# Antibody Fv variants against a Fusarium 2-iminobutanoate/2-iminopropanoate deaminase

The starting antibody covers a patch of loops on 2-iminobutanoate/2-iminopropanoate deaminase from Fusarium: a proline-containing stretch near the N-terminus, an alanine-rich turn flanked by aspartate and glutamine, and a lysine from near the C-terminus. All structures and binding outcomes here are computed predictions, not measurements.

Target sequence: MTNTDITTVISDELAPALGPYSHAVKAGGFAFLSGNIPVDAAGQVVPGGATEQTEQVCQNMMSVLKAVGTEVGHVVKVNIFLADMGDFGAVNEVYAKYFVHKPARSCVAVKELPKKVLVEVECIAAL

Starting Fv: VH: EVQLVESGGGLVQPGGSLRLSCAASGFTFSKYIMSWVRQAPGKGPEWVANIDKDSKHIHYVDSVKGRFTISRDNAKNSLYLQMNSLRAEDTAVYYCARFAVRLMALDYWGQGTLVTVSS VL: DIQMTQSPSSLSASVGDRVTVTCRASEFIDYALNWYQQKPGKAPKVLIYAADNLESGVPSRFSGSGSGTDFTLTISSLQPEDFATYYCQQAYNFPKTFGQGTKLEIK

A model of the two together, with the target as the first chain:
């Protein structure tokens, strides 16, 4: 027996995945999104603090979910990685506008994020 | 064939102004991020500014912020660089370049226009 | 800003030689490194993007390698048209800085 249905996904609206990863992978009836950081299409971290960065992350995630062929309401699990837990309130305020259906969630602080951003978010969505 | 043709360079005194233009053809200009890159004599290139497809995301190198303004006219397939308060260190060949998001690189460059800032 | 340091600054070689140019970033840039070729009086031309991908129309004698902070451009058998200045550029963070260049001259 083999798993025959693994599909990699790239959104053409976002900065490319330059390393050994994809924007998302579809398998087993789910889409697994790579961590999104607050960059524009040119790969530049957007100006501002946790609020502005979280807004950009959520917009990037919406672009990936669109490329996958699903929608935010189908997200079942979210992982939030913060540079500092002190930013939780600002991040959560933006997050709540997008994830109104209350998917499962973990939120932790980490030592360092790529490009020294304040927030990175990954998710799993049903197809 | 992709073509980028710069114009508007010349000799100017310190404190003066110039407006550079770049005429683009051979591709759908409105779908690309565009850049200005300069190269001082005997030096490597220096990225100056980027402008997104709809002018919503604009970035400048710190040395030109507040003095230079990048703009575009998608109906005319044209990119512009307004350069004010010019300094001797702005002396360079200025290139119009297309930024290819898929590559994260400047995949087509014009032939450049020389800007000389001298008393 | 991320500083890009190329080595060597200049190099003399003969047609048919294998040539290696290195580029070091002052901080982690993942795979976000491009290589450009510039001939006198001409604009730079991208050869390699994302560390090891050849741009369309670039001869297969050119190759790139590396990740993180240390990157290499290799020309496996130098041709007369390869005598030029080579620049690396990081595409990881703004400003997307270039190296100082490596001038490749005929011996």
């Amino acid at each position: 027996m083999t798993n025959t249905d693994i599909t990699t996904v790239i959104s053409d609206e976002l900065a490319p995945a330059l390393g050994p990863y994809s924007h998302a992978v579809k398998a087993g009836g789910f889409a697994f999104l790579s961590g999104n950081i607050p960059v524009d299409a040119a790969g530049q971290v957007v100006p501002g603090g946790a609020t502005e960065q979280t807004e950009q992350v959520c917009q990037n995630m919406m672009s990936v979910l669109k490329a996958v062929g699903t929608e935010v309401g189908h997200v079942v699990k979210v992982n939030i990685f913060l540079a500092d837990m002190g930013d939780f309130g600002a991040v959560n305020e933006v997050y709540a506008k997008y994830f109104v259906h209350k998917p499962a969630r973990s939120c932790v602080a980490v030592k360092e994020l790529p490009k020294k951003v304040l927030v990175e978010v990954e998710c799993i969505a049903a197809l | 064939e992709v073509q980028l043709v710069e114009s508007g360079g010349g000799l100017v005194q310190p404190g003066g102004s110039l407006r550079l233009s770049c005429a683009a053809s051979g591709f759908t200009f409105s779908k690309y991020i565009m850049s200005w890159v300069r190269q001082a004599p005997g030096k490597g290139p220096e990225w100056v500014a980027n402008i997104d497809k709809d002018s919503k995301h604009i970035h400048y190198v710190d040395s030109v912020k507040g003095r230079f303004t990048i703009s575009r006219d998608n109906a005319k397939n044209s990119l512009y660089l307004q350069m004010n308060s010019l300094r001797a260190e702005d002396t360079a060949v200025y290139y119009c370049a297309r930024f290819a998001v898929r590559l994260m690189a400047l995949d087509y460059w014009g032939q450049g226009t020389l800007v000389t800032v001298s008393s | 800003d991320i500083q890009m340091t190329q080595s060597p600054s200049s190099l003399s070689a003969s047609v048919g030689d294998r040539v290696t140019v290195t580029c070091r970033a002052s901080e982690f840039i993942d795979y976000a490194l491009n290589w450009y070729q510039q001939k006198p009086g001409k604009a730079p031309k991208v050869l390699i993007y994302a560390a090891d991908n050849l741009e369309s129309g670039v001869p297969s004698r050119f190759s790139g390698s590396g990740s993180g902070t240390d990157f290499t451009l290799t020309i496996s058998s130098l041709q007369p048209e390869d005598f030029a200045t080579y620049y690396c550029q990081q595409a990881y963070n703004f400003p997307k800085t270039f190296g100082q260049g490596t001038k490749l001259e005929i011996k």

Antibody residues are labelled VH or VL and numbered sequentially along each chain. Residues without a chain label belong to the target. Each variant is built on and compared with the reference, the best design so far, which is initially the starting Fv.

## 1. Variant at VH 102 and VL 93

VH Arg102→Trp with VL Asn93→Trp is predicted to bind far more weakly. In the reference, VH Arg102 grazes Pro16, and VL Asn93 grazes Gln44 and Lys115. The variant has no reliable pose, perhaps because two bulky rings are hard to fit at these polar margins.

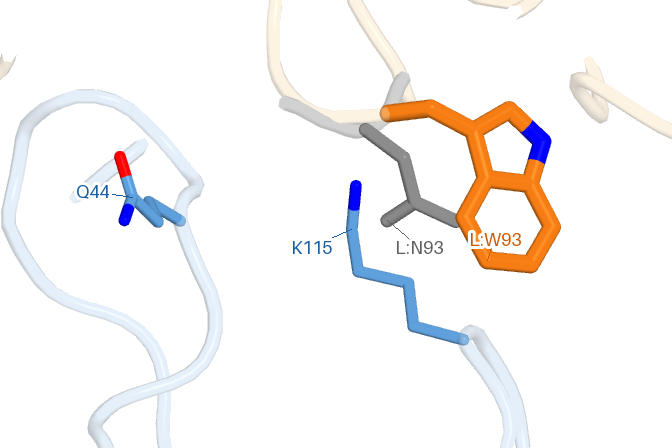
VL Asn93→Trp beside Gln44 and Lys115, with the old side chain gray, the new one orange and target residues blue. The close-ups each come from a single predicted structure, whose polar contacts are dashed; a bond that most other predictions lack is treated as absent in the text.

## 2. Variant at VH 101 and VL 94

VH Val101→Ile with VL Phe94→Leu gives a predicted loss. The original valine rests on Ala41, while the phenylalanine lies against Gln44 and hydrogen-bonds to it through its own backbone. Both replacements stay hydrophobic, but the variant's placement is too uncertain to show what goes amiss.

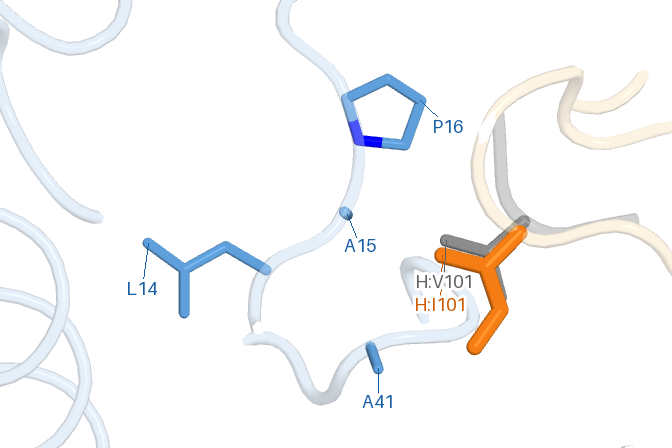
VH Val101→Ile near Leu14, Ala15, Pro16 and Ala41.

## 3. Variant at VH 104 and VL 30

VH Met104→Phe with VL Asp30→Tyr is predicted to be harmless, leaving binding about the same. In CDR-H3, the phenylalanine keeps methionine's contacts with Pro16 and Ala42 and adds Ala15, Leu18 and Gly43. VL Tyr30 only brushes Leu18, and VL Asn93 gains a hydrogen bond to Lys115. The extra contacts bring no clear predicted benefit, so the reference stays.

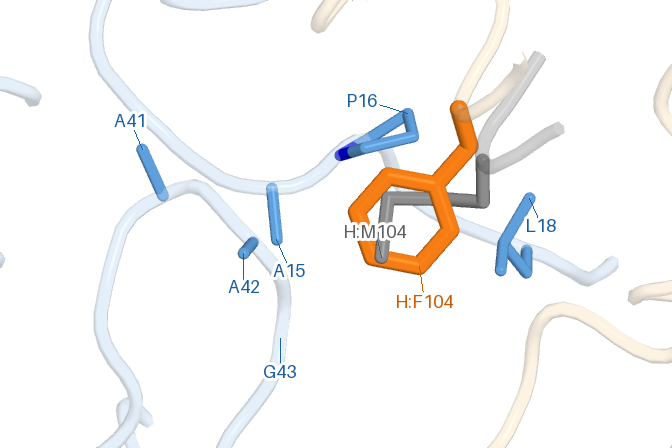
VH Met104→Phe among Ala15, Pro16, Leu18, Ala42 and Gly43.

## 4. Variant at VH 57, VH 104 and VL 92

With VH His57→Phe, VH Met104→Phe and VL Tyr92→Leu, the modelled interaction gets stronger. In CDR-H2, VH Phe57 keeps histidine's contact with Asp40 and also reaches Val46 and Pro47, nonpolar partners that suit a phenyl ring. VH Phe104 again spans Ala15, Pro16, Leu18 and Ala42.

VL Leu92 retains its backbone hydrogen bond to Lys115 but loses tyrosine's packing and its bond to that residue's backbone. Nearby, VL Ala32 meets Leu18, VL Asn93 bonds to Lys115, and VL Tyr31 leaves Pro20. Broader hydrophobic coverage may explain the result, though no mutation is isolated. All three enter the reference.

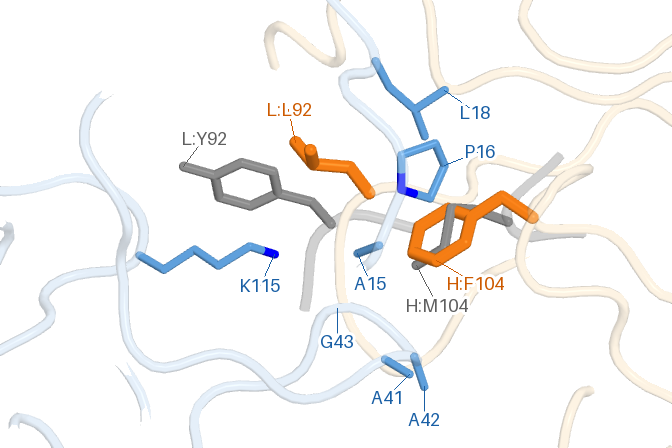
VH Met104→Phe and VL Tyr92→Leu with Ala15, Pro16, Leu18, Ala42 and Lys115.

## 5. Variant at VH 59, VH 104, VL 92 and VL 94

VH His59→Met, VH Phe104→Ile, VL Leu92→Gln and VL Phe94→Trp together produce a large predicted loss. Methionine cannot reproduce histidine's hydrogen bond to Asp40, and isoleucine offers less surface to the patch around Pro16. The VL mutations alter the residues that bond to Lys115 and Gln44. Without a dependable pose, these remain possible causes.

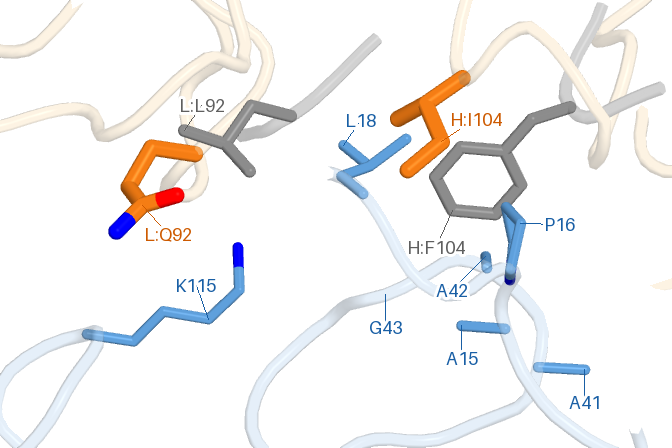
VH Phe104→Ile and VL Leu92→Gln near Pro16, Leu18, Ala42 and Lys115.

## 6. Variant at VL 30, 32, 91 and 94

The combination of VL Asp30→Tyr, VL Ala32→Gly, VL Ala91→Val and VL Phe94→Ser is predicted to bind more tightly. In CDR-L1, aspartate sits against Leu18 and Gly19, whereas tyrosine covers Gly19 and Pro20, a good match for a flat ring. VL Gly32 eases away from Leu18, VL Val91 just reaches it, and VL Leu92 now packs against it. In CDR-L3, VL Ser94 replaces phenylalanine's packing and backbone bond with a side-chain hydrogen bond to Gln44. The four share the credit and are carried forward.

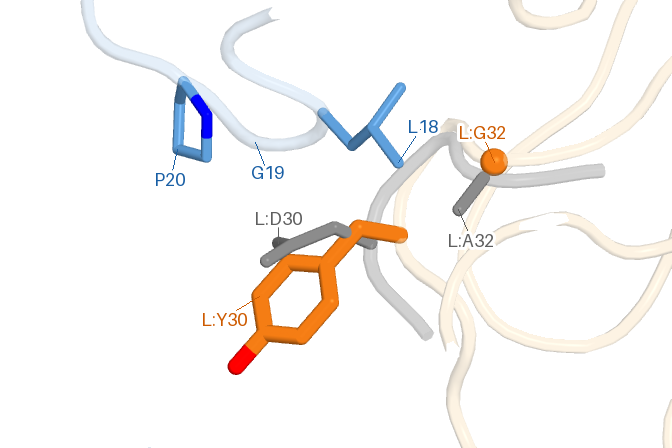
VL Asp30→Tyr and VL Ala32→Gly beside Leu18, Gly19 and Pro20.

## 7. Variant at VH 102, VH 104, VL 30 and VL 94

VH Arg102→Ile, VH Phe104→Leu, VL Tyr30→Glu and VL Ser94→Tyr are predicted to be very harmful as a set. They remove an arginine that now lies against acidic Asp12, the rings covering Pro16 and Pro20, and the small serine bonded to Gln44. No convincing complex emerges to separate these effects.

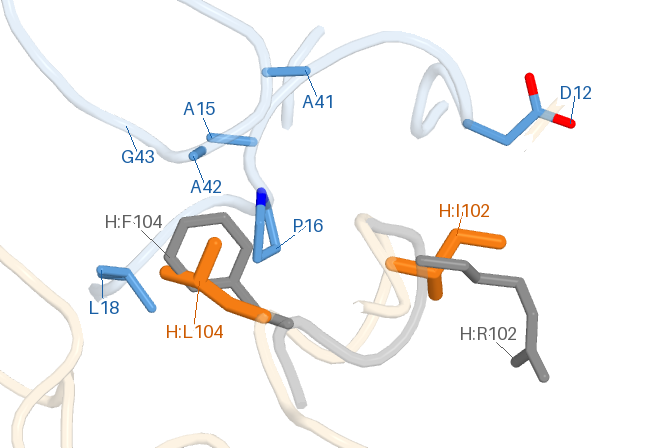
VH Phe104→Leu and VH Arg102→Ile near Asp12, Pro16, Leu18 and Ala42.

## 8. Variant at VL 31 and 53

VL Tyr31→Asn with VL Asn53→Lys yields a predicted gain. The tyrosine packs on Leu18 and Gly19 and makes a backbone-to-backbone bond with Leu18. Asparagine instead hydrogen-bonds to the backbone of Gly19, which is accessible because glycine has no side chain. VL position 53 makes no lasting contact either way, so the new bond is the likelier explanation, though it is not tested alone. Both mutations join the reference.

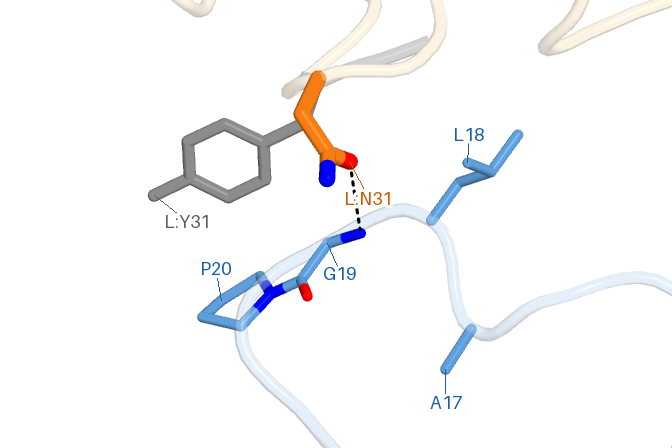
VL Tyr31→Asn beside Ala17, Leu18, Gly19 and Pro20.

## 9. Variant at VH 56, VH 101, VL 30 and VL 92

After VH Lys56→Arg, VH Val101→Tyr, VL Tyr30→Arg and VL Leu92→Gly, the modelled interaction gets much weaker. The lysine only skims Gln59, but valine packs on Ala41, tyrosine on Leu18 through Pro20, and leucine on Leu18. Stripping cover from Leu18 or crowding Ala41 could be responsible, although the variant cannot be placed with confidence.

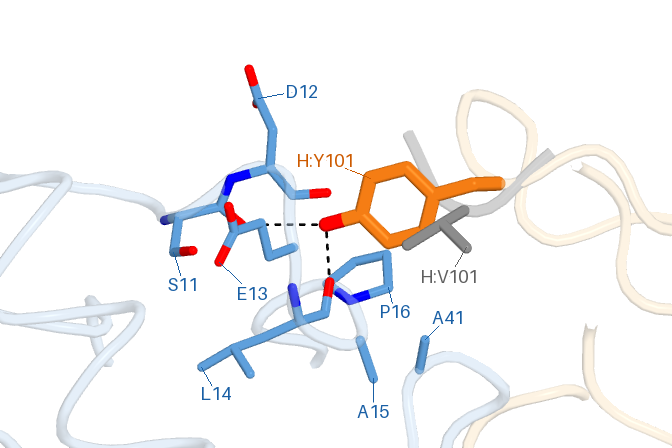
VH Val101→Tyr near Asp12, Leu14, Pro16 and Ala41.

## 10. Variant at VH 57, VL 94 and VL 96

VH Phe57→Ile, VL Ser94→Leu and VL Lys96→Tyr lead to a steep predicted loss. In the reference, the ring spans Asp40, Val46, Pro47 and Gln56, serine bonds to Gln44, and lysine bonds to the backbone of Ala42. Leucine's side chain cannot hydrogen-bond, and tyrosine lacks lysine's flexible reach. The pose is unresolved, so these explanations are tentative.

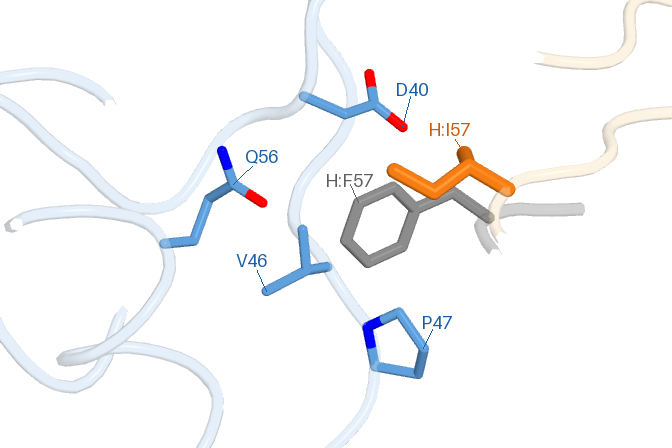
VH Phe57→Ile beside Asp40, Val46, Pro47 and Gln56.

## 11. Variant at VH 33, 57, 101 and 104

A variant carrying VH Ile33→Met, VH Phe57→Asn, VH Val101→His and VH Phe104→Trp is predicted to bind much more weakly. VH Met33 preserves packing on Ala41 and Ala42, but VH Asn57 retains only Asp40, and VH Trp104 only Pro16. VH His101 leaves Ala41 to bond with the backbones of Asp12 and Leu14, while VH His59 loses a bond to Gln44. The new hydrogen bonds apparently fail to offset the lost nonpolar contacts.

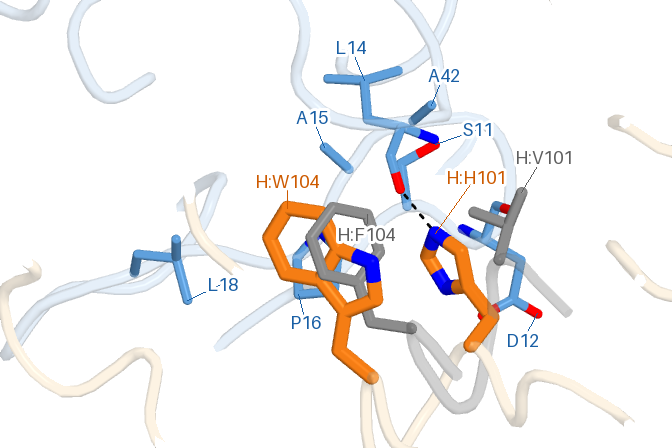
VH Phe104→Trp and VH Val101→His near Asp12, Leu14, Pro16, Leu18 and Ala42.

## 12. Variant at VL 32 and 91

VL Gly32→Ala with VL Val91→Arg is predicted to be strongly harmful. Both original residues lightly touch Leu18. Alanine makes no stable contact, arginine grazes Pro16 and Leu18, and VH Phe104 loses its hold on Leu18. A long, charged side chain probably disturbs this hydrophobic junction, especially as earlier references accommodate the alanine.

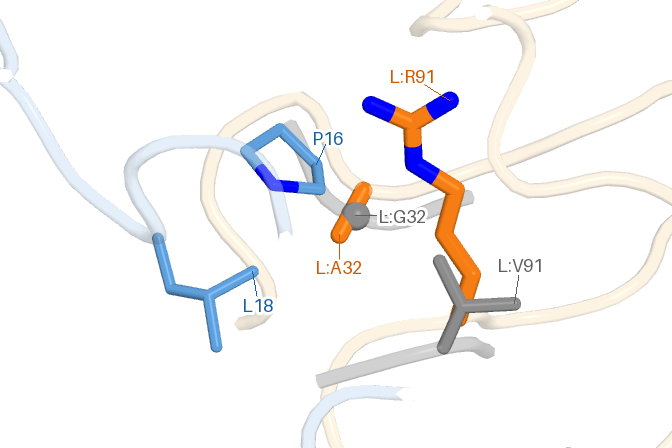
VL Val91→Arg and VL Gly32→Ala beside Pro16 and Leu18.

## 13. Variant at VH 57, VH 99, VH 104 and VL 94

Predicted binding falls sharply with VH Phe57→Asn, VH Phe99→Trp, VH Phe104→Leu and VL Ser94→Gln. VH Asn57 bonds to Asp40 and touches Val46 but gives up Pro47 and Gln56, and VH Leu104 misses Ala15. VH Trp99 and VL Gln94 keep their predecessors' contacts with Ala42 and Gln44, respectively. VH Asn50 gains contact with Gln44, and VH His59 bonds to the Val45 backbone. Reduced packing may again outweigh added polar contacts.

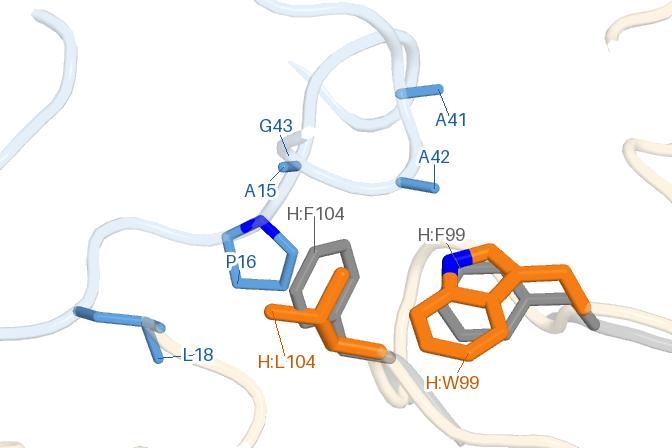
VH Phe104→Leu and VH Phe99→Trp near Ala15, Pro16, Leu18 and Ala42.

## 14. Variant at VH 106, VL 29 and VL 55

VH Leu106→Phe, VL Ile29→Val and VL Glu55→Gln leave the modelled interaction essentially unchanged. None of these positions makes sustained contact with the target before or after, which fits the result. The mutations are not kept.

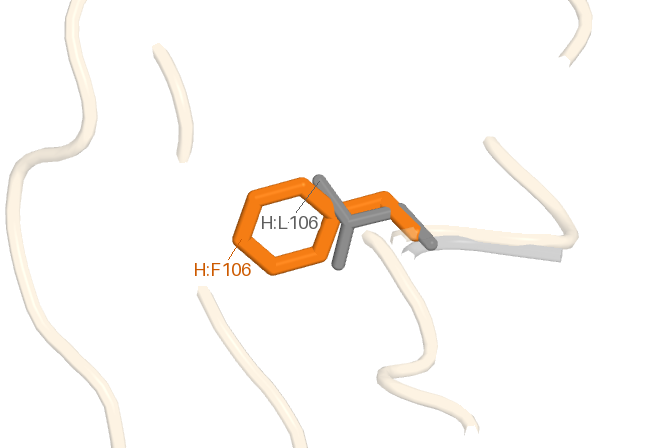
VH Leu106→Phe, with no target residue close enough to be drawn.

## 15. Variant at VH 99 and VL 30

VH Phe99→Leu with VL Tyr30→Gly causes a major predicted loss. One ring rests on Ala42 in the reference, and the other on Leu18, Gly19 and Pro20. Shrinking both probably leaves these surfaces poorly covered, but no trustworthy pose is available to confirm it.

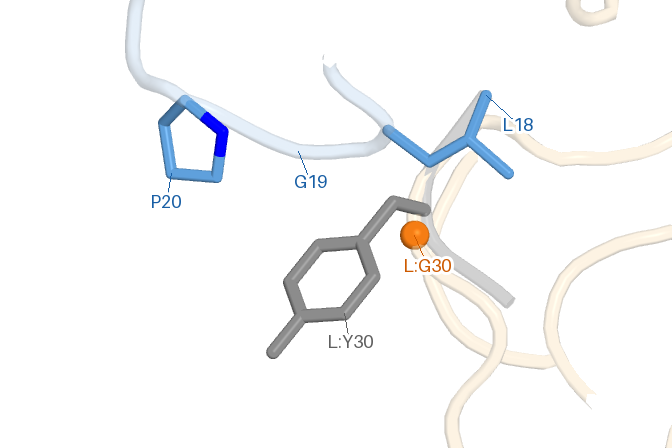
VL Tyr30→Gly beside Leu18, Gly19 and Pro20.

## 16. Variant at VL 30, 31, 92 and 96

With VL Tyr30→Gln, VL Asn31→Leu, VL Leu92→Trp and VL Lys96→Thr, the Fv is predicted to bind far more weakly. VL Gln30 bonds to the Gly19 backbone but abandons Leu18 and Pro20. VL Leu31 exchanges asparagine's bond to Gly19 for a backbone-to-backbone bond with Leu18. VL Trp92 still packs on Leu18 but loses the Lys115 bond, and VL Thr96 seems too short to reach Ala42. Several anchors thus disappear together.

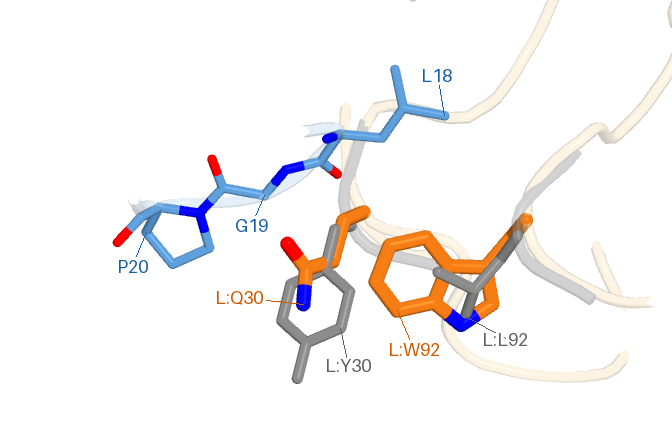
VL Tyr30→Gln and VL Leu92→Trp near Leu18, Gly19 and Pro20.

## The resulting design

Variant 8 is the best overall and is predicted to bind far more tightly than the starting Fv, with moderate confidence in its interface. It carries VH Phe57 and Phe104, and VL Tyr30, Asn31, Gly32, Lys53, Val91, Leu92 and Ser94.

Final Fv: VH: EVQLVESGGGLVQPGGSLRLSCAASGFTFSKYIMSWVRQAPGKGPEWVANIDKDSKFIHYVDSVKGRFTISRDNAKNSLYLQMNSLRAEDTAVYYCARFAVRLFALDYWGQGTLVTVSS VL: DIQMTQSPSSLSASVGDRVTVTCRASEFIYNGLNWYQQKPGKAPKVLIYAADKLESGVPSRFSGSGSGTDFTLTISSLQPEDFATYYCQQVLNSPKTFGQGTKLEIK

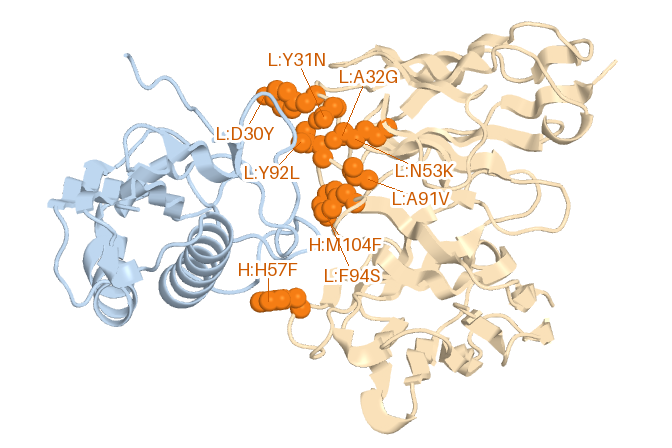
The whole final complex, with the target pale blue, the binder pale orange and side chains that differ from the start as orange spheres.

## What the target wants

The predictions favor aromatic rings over the target's proline-containing patches: VH Phe57 on Val46 and Pro47, VH Phe104 across Ala15, Pro16, Leu18 and Ala42, and VL Tyr30 along Leu18 through Pro20. Hydrophobic VH Ile33, Phe99 and Val101 enclose the Ala41–Ala42 turn, while VL Leu92 covers Leu18.

Around this packing, they favor well-placed hydrogen-bonding groups: VH His59 for Asp40 and Gln44, VL Ser94 for Gln44, VL Asn31 and Lys96 for the Gly19 and Ala42 backbones, and VL Asn93 and the VL Leu92 backbone for Lys115.

They disfavor trading the rings for smaller or polar residues, putting arginine beside Leu18, enlarging VH 101 and replacing VL Lys96. Extra bulk is no sure route to contact, since tryptophan at VH 104 covers less of the target than phenylalanine. Because every variant combines mutations, these preferences are inferred from groups of changes.